A nanobody against ribosomal protein bS6

The binder covers a sheet face of the small ribosomal subunit protein bS6 from Chloroflexota, where exposed valine, leucine and methionine side chains are bordered by aromatic and charged residues. It is a nanobody that meets this surface through its CDR2 and CDR3 loops and part of its framework. All structures and outcomes here are computed, not measured.

Target sequence: MNGANERQYELVYILRPQLDEAGINSFDARLCEAITAQGGHDIATELWGKRTLAYPINRQYEGYYILHRFQMPPTGTEEVERLLRYSEDVMRFLLMRRDE

Starting binder: QVQLVESGGGLVQAGGSLRLSCAASGRTSSIKTYGWYRQAPGKQRELVAAITSDGGTAYGDFVKGRFTISRGNAKNTVYLQMNSLSVEDTAVYYCAAINYDVIFPEILDDDKYDYWGQGTQVTVSS

Numbering is sequential along each chain, not by an antibody scheme, and every change is in the binder.

The first candidate combines T52S, G55N and F104H. Benchmarked against the start, it ranks far lower for predicted binding. No reliable pose emerges. Binder Phe104 originally lies against target Glu10, Leu11, Val12, Leu94 and Met96, a mostly greasy patch that may suit polar histidine poorly, though the other changes could also contribute.

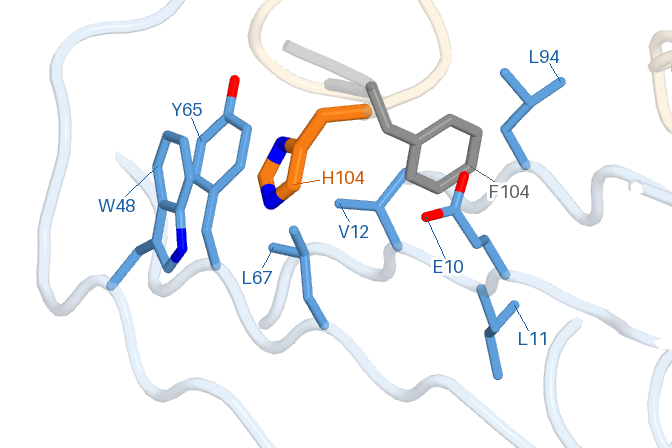
F104H overlaid on the earlier pose, with the old side chain gray, the new one orange and target residues, including Val12 and Leu94, blue. The close-ups each come from a single predicted structure, whose polar contacts are dashed; the text follows the consensus of the predictions, so the two can differ.

If the binder undergoes D54I and F104L, its complex is predicted to form far less readily. Isoleucine cannot keep binder Asp54's salt bridge to target Arg98, and leucine reshapes the hydrophobic contact at 104. The pose is uncertain, and the two effects cannot be separated.

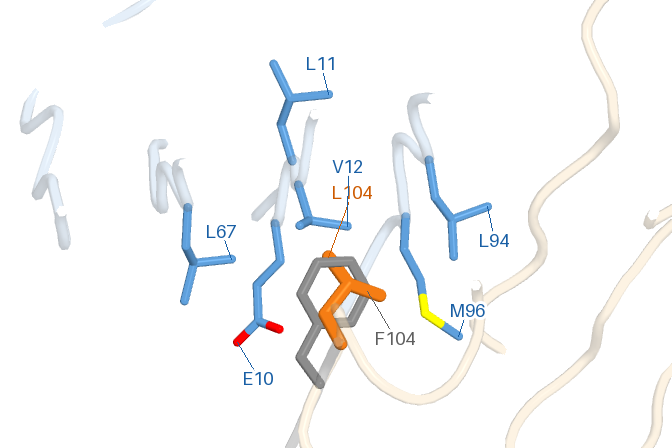
F104L beside target Val12, Leu94 and Met96.

For T57F, A58G and P105G together, the binding prediction is favorable. Binder Phe57 keeps the backbone hydrogen bond to target Arg97 and adds packing against Arg97 and Asp99. Both glycines give up packing, while binder Asp109 gains a hydrogen bond to target Tyr65. The loops may settle better with less bulk and more freedom. All three changes carry forward.

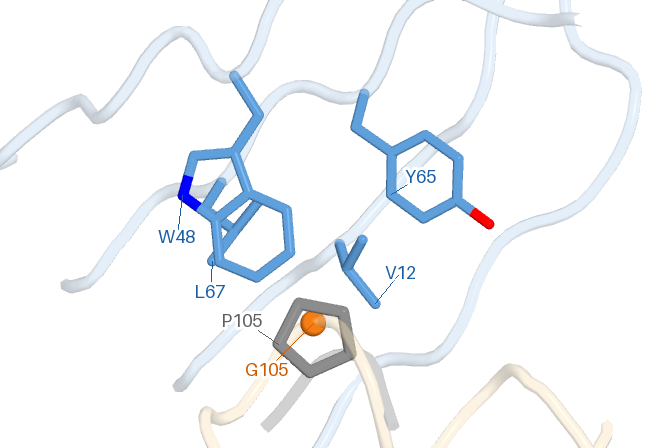
P105G beside target Val12, Trp48, Tyr65 and Leu67.

The predicted affinity of the T52S, G58S and L108V candidate comes out far behind the best design so far. It has no dependable pose. Binder Leu108 spans target Val12, Ile14, Arg92, Phe93 and Leu94; valine may fall short of them, and serine may crowd the sheet at binder position 58.

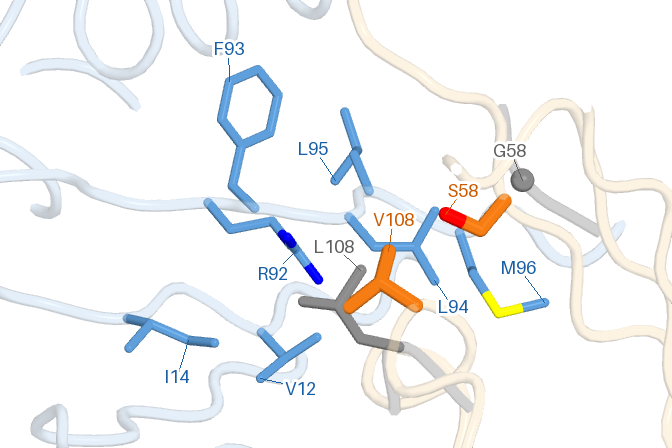
L108V and G58S overlaid on the earlier pose, near target Val12, Leu94 and Met96.

When G55F and G58S are introduced, modelled binding is greatly weakened. Both binder glycines had only grazed the target, along the stretch from Leu94 to Asp99. Side chains here might restrict the shape of CDR2, but there is no trustworthy pose to check.

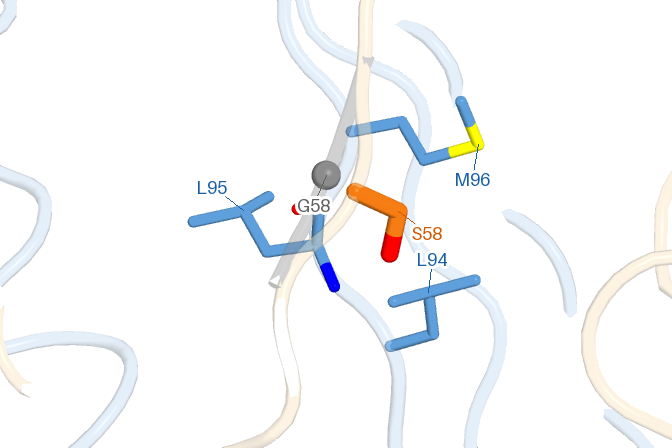
G58S overlaid on the earlier pose, near target Leu94, Leu95 and Met96.

I read D54Y with L108Y as a large loss for predicted binding. The binder cannot be placed with confidence. It gives up the charge that paired with target Arg98 and brings a bulky, polar-tipped ring to the mostly hydrophobic site around target Val12; either could matter.

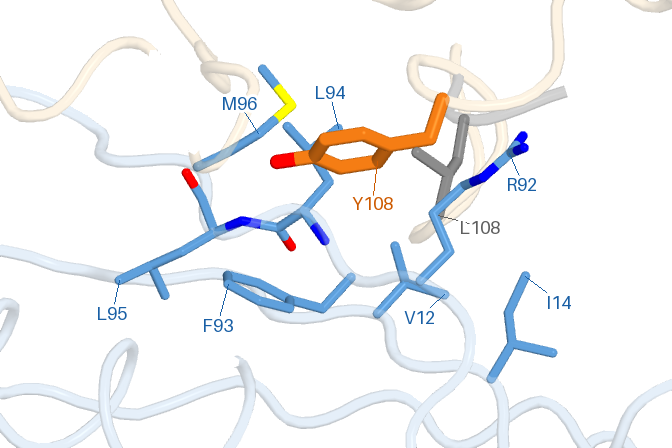
L108Y overlaid on the earlier pose, near target Val12, Ile14 and Leu94.

Compared with the best design so far, the F57Y and L108F candidate ranks lower for predicted binding. Binder Tyr57 adds a hydrogen bond to target Arg97, but binder Phe108 loses leucine's contact with target Ile14, and binder Ile107 comes off target Leu94. The flat ring at 108 probably fits less well than leucine.

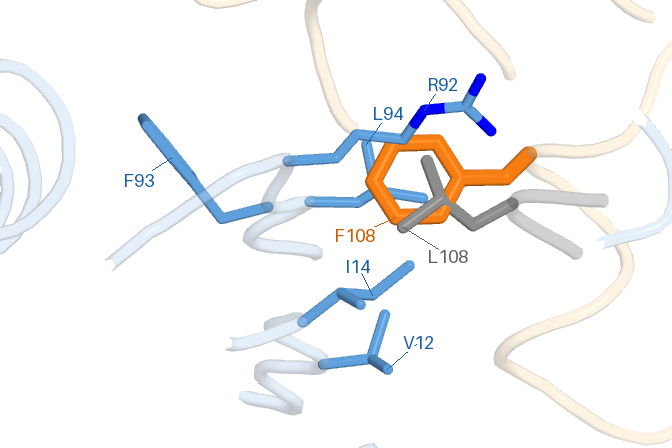
L108F among target Val12, Ile14, Arg92, Phe93 and Leu94.

With L108I and D111F, the complex is expected to form far less readily. No clear pose results. Isoleucine branches closer to the backbone than leucine, and phenylalanine replaces a small charged residue resting on target Ala54, so either may disturb CDR3.

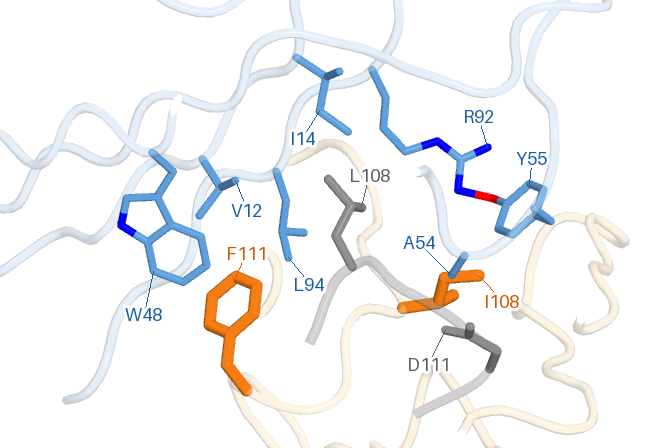
L108I and D111F near target Val12, Ile14, Ala54 and Tyr55.

Pairing T52L with D109F is predicted to be unfavorable for binding. Binder Leu52 presses on target Met96, which threonine only brushed, and binder Phe109 meets target Leu53, Ala54 and Tyr65. The added packing apparently does not repay the loss of aspartate's charge and its hydrogen bond to Tyr65.

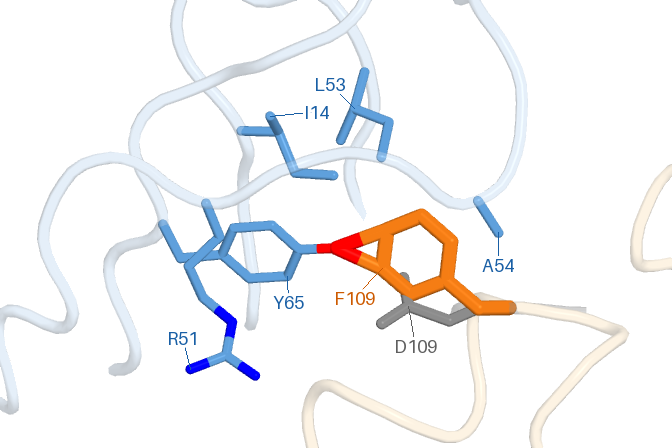
D109F beside target Arg51, Leu53, Ala54 and Tyr65.

The computed affinity of the G58A and D110A candidate comes out behind. Binder Ala58 regains contact with target Leu94 and Met96, while binder Ala110 largely lets go of target Tyr55. That loss may be the cost, or the methyl at 58 may shift how CDR2 sits.

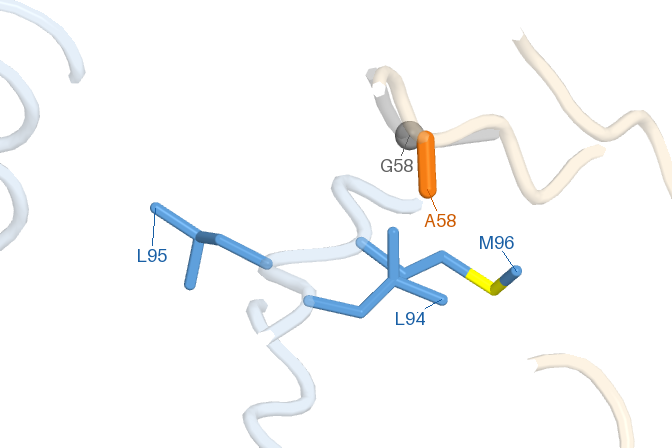
G58A against target Leu94, Leu95 and Met96.

When G56S and Y59I enter the best design so far, predicted binding improves. Neither position makes much contact before or after, so the effect seems indirect. In the binder framework, Lys64 gains a salt bridge to target Glu81, and binder Asp61 reaches target Arg85, although it also nears the like-charged Glu81. Both changes are kept.

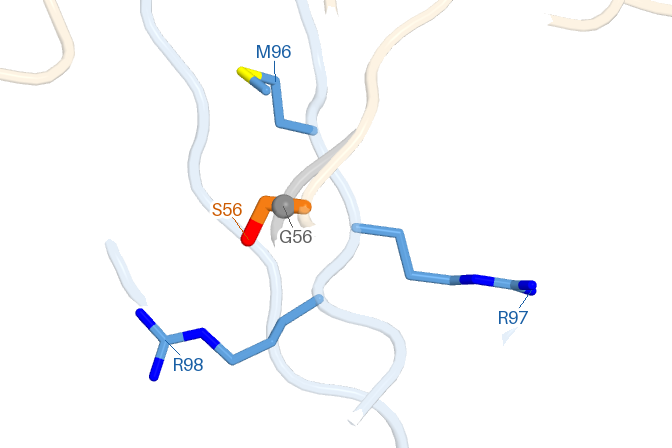
G56S beside target Met96, Arg97 and Arg98.

As I see it, G58A, D110A and D114E amount to a large predicted loss for binding. Binder Ala58 again lies on target Leu94 and Met96, binder Ala110 still touches target Tyr55, and position 114 has no steady contact either way. These contacts do not explain the size of the drop.

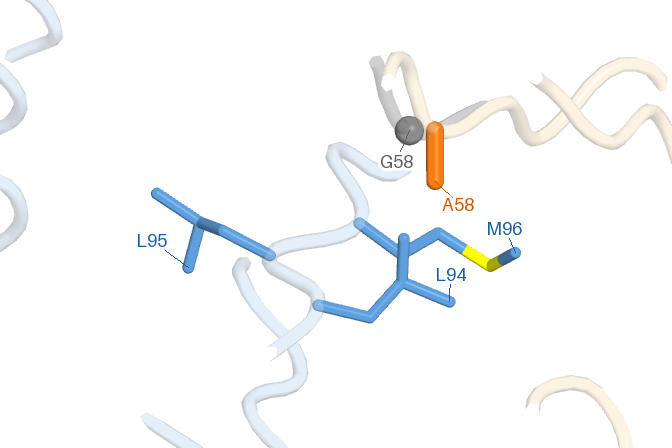
G58A beside target Leu94, Leu95 and Met96.

Set against the best design so far, the D109L and D110W candidate ranks lower for modelled binding. Binder Leu109 still touches target Tyr65 but loses aspartate's hydrogen bond to it and the salt bridge to target Arg51, a plausible cost. Binder Trp110 stays on target Tyr55, while binder Arg45 loses its hold there.

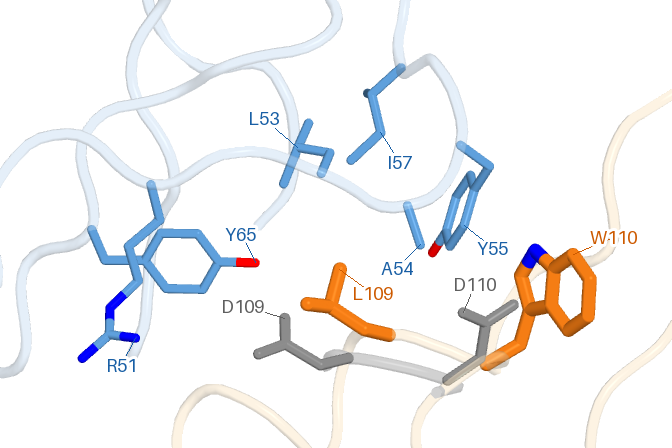
D109L and D110W near target Arg51, Tyr55 and Tyr65.

If the binder takes on I59W and L108D, its complex is predicted to form far less readily. The pose is unresolved. Burying a carboxylate where leucine met target Val12, Ile14 and Leu94 is probably costly, and tryptophan's bulk at 59 may add to that.

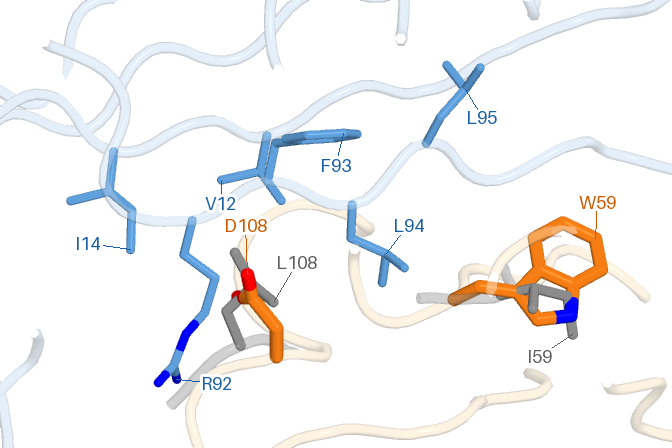
L108D and I59W overlaid on the earlier pose, near target Val12, Ile14, Leu94 and Leu95.

For G58D with D109T, the binding prediction is strongly unfavorable. No convincing pose is found. Binder Asp58 would put charge beside target Leu94 and Met96, and binder Thr109 cannot form the salt bridge to target Arg51, so both are suspect.

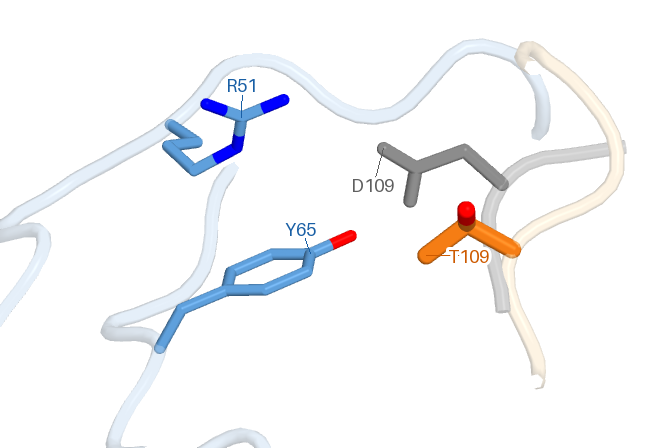
D109T overlaid on the earlier pose, near target Arg51 and Tyr65.

The expected affinity of the S56T, F57Y and E106R candidate comes out far behind. Its placement is unreliable. Binder Glu106 had rested on target Trp48, and an arginine there might be repelled by target Arg51, though the CDR2 changes cannot be ruled out.

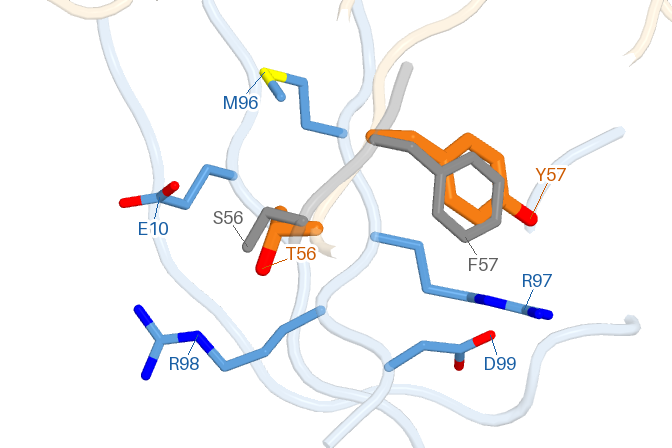
F57Y and S56T overlaid on the earlier pose, near target Met96, Arg97 and Asp99.

When D54Q, F57Y and F104V are introduced, predicted binding is essentially unchanged. Binder Gln54 loses the salt bridge to target Arg98, binder Tyr57 adds hydrogen bonds to target Arg97 and Asp99, and binder Val104 keeps phenylalanine's contacts except target Leu11. Gains and losses may cancel, and the changes are not kept.

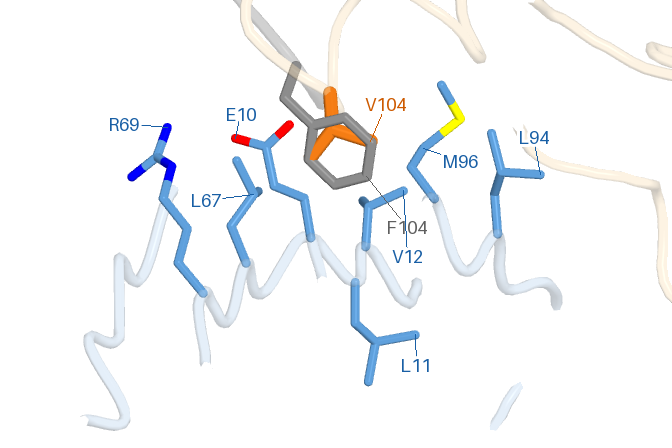
F104V among target Glu10, Leu11, Val12, Leu67 and Met96.

I read I103G with D110E as a gain for predicted binding. Binder Gly103 largely releases target Trp48, and binder Glu110 stays against target Tyr55, where binder Gln44 takes over from Arg45. Binder Glu106 gains a salt bridge to target Arg51, perhaps because the loop is freer to turn. Both changes are kept.

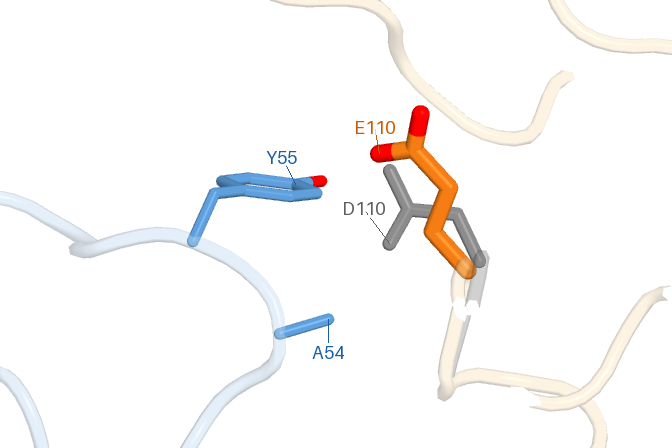
D110E beside target Ala54 and Tyr55.

The best design overall carries G56S, T57F, A58G, Y59I, I103G, P105G and D110E. Its predicted binding is far better than the start's, with moderate confidence in the modelled interface.

Final binder: QVQLVESGGGLVQAGGSLRLSCAASGRTSSIKTYGWYRQAPGKQRELVAAITSDGSFGIGDFVKGRFTISRGNAKNTVYLQMNSLSVEDTAVYYCAAINYDVGFGEILDEDKYDYWGQGTQVTVSS

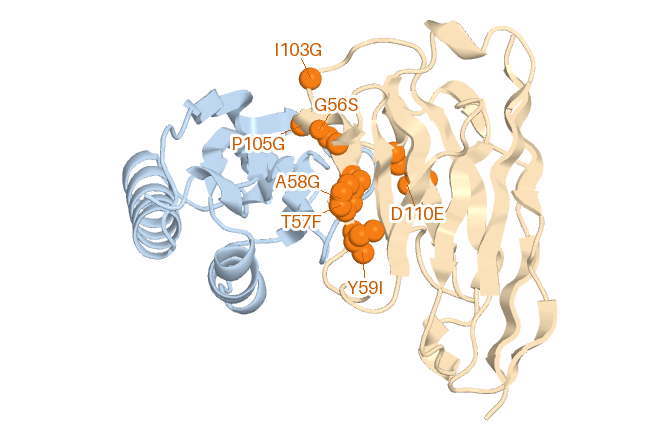
The final complex, with the target pale blue, the binder pale orange and side chains that differ from the start as orange spheres.

The predictions favor a hydrophobic center with charged partners around it, though every candidate combines changes, so each preference is an inference. In the center, they favor leucine at binder position 108, over target Val12, Ile14 and Leu94, and phenylalanine at 104, where valine is tolerated in one combination. In CDR2 they favor an aromatic residue at 57, its backbone bonded to target Arg97, next to glycine at 58. Glycines at binder 103 and 105 also accompany gains, despite making less contact.

At the rim, the predictions favor acids at binder 106 and 109 facing target Arg51, glutamate at binder 110 against target Tyr55, and binder Asp61 and Lys64 opposite target Arg85 and Glu81. They argue against replacing binder Leu108, even with a close relative, adding a side chain at 58, or trading the acids at 109 and 110 for hydrophobic residues.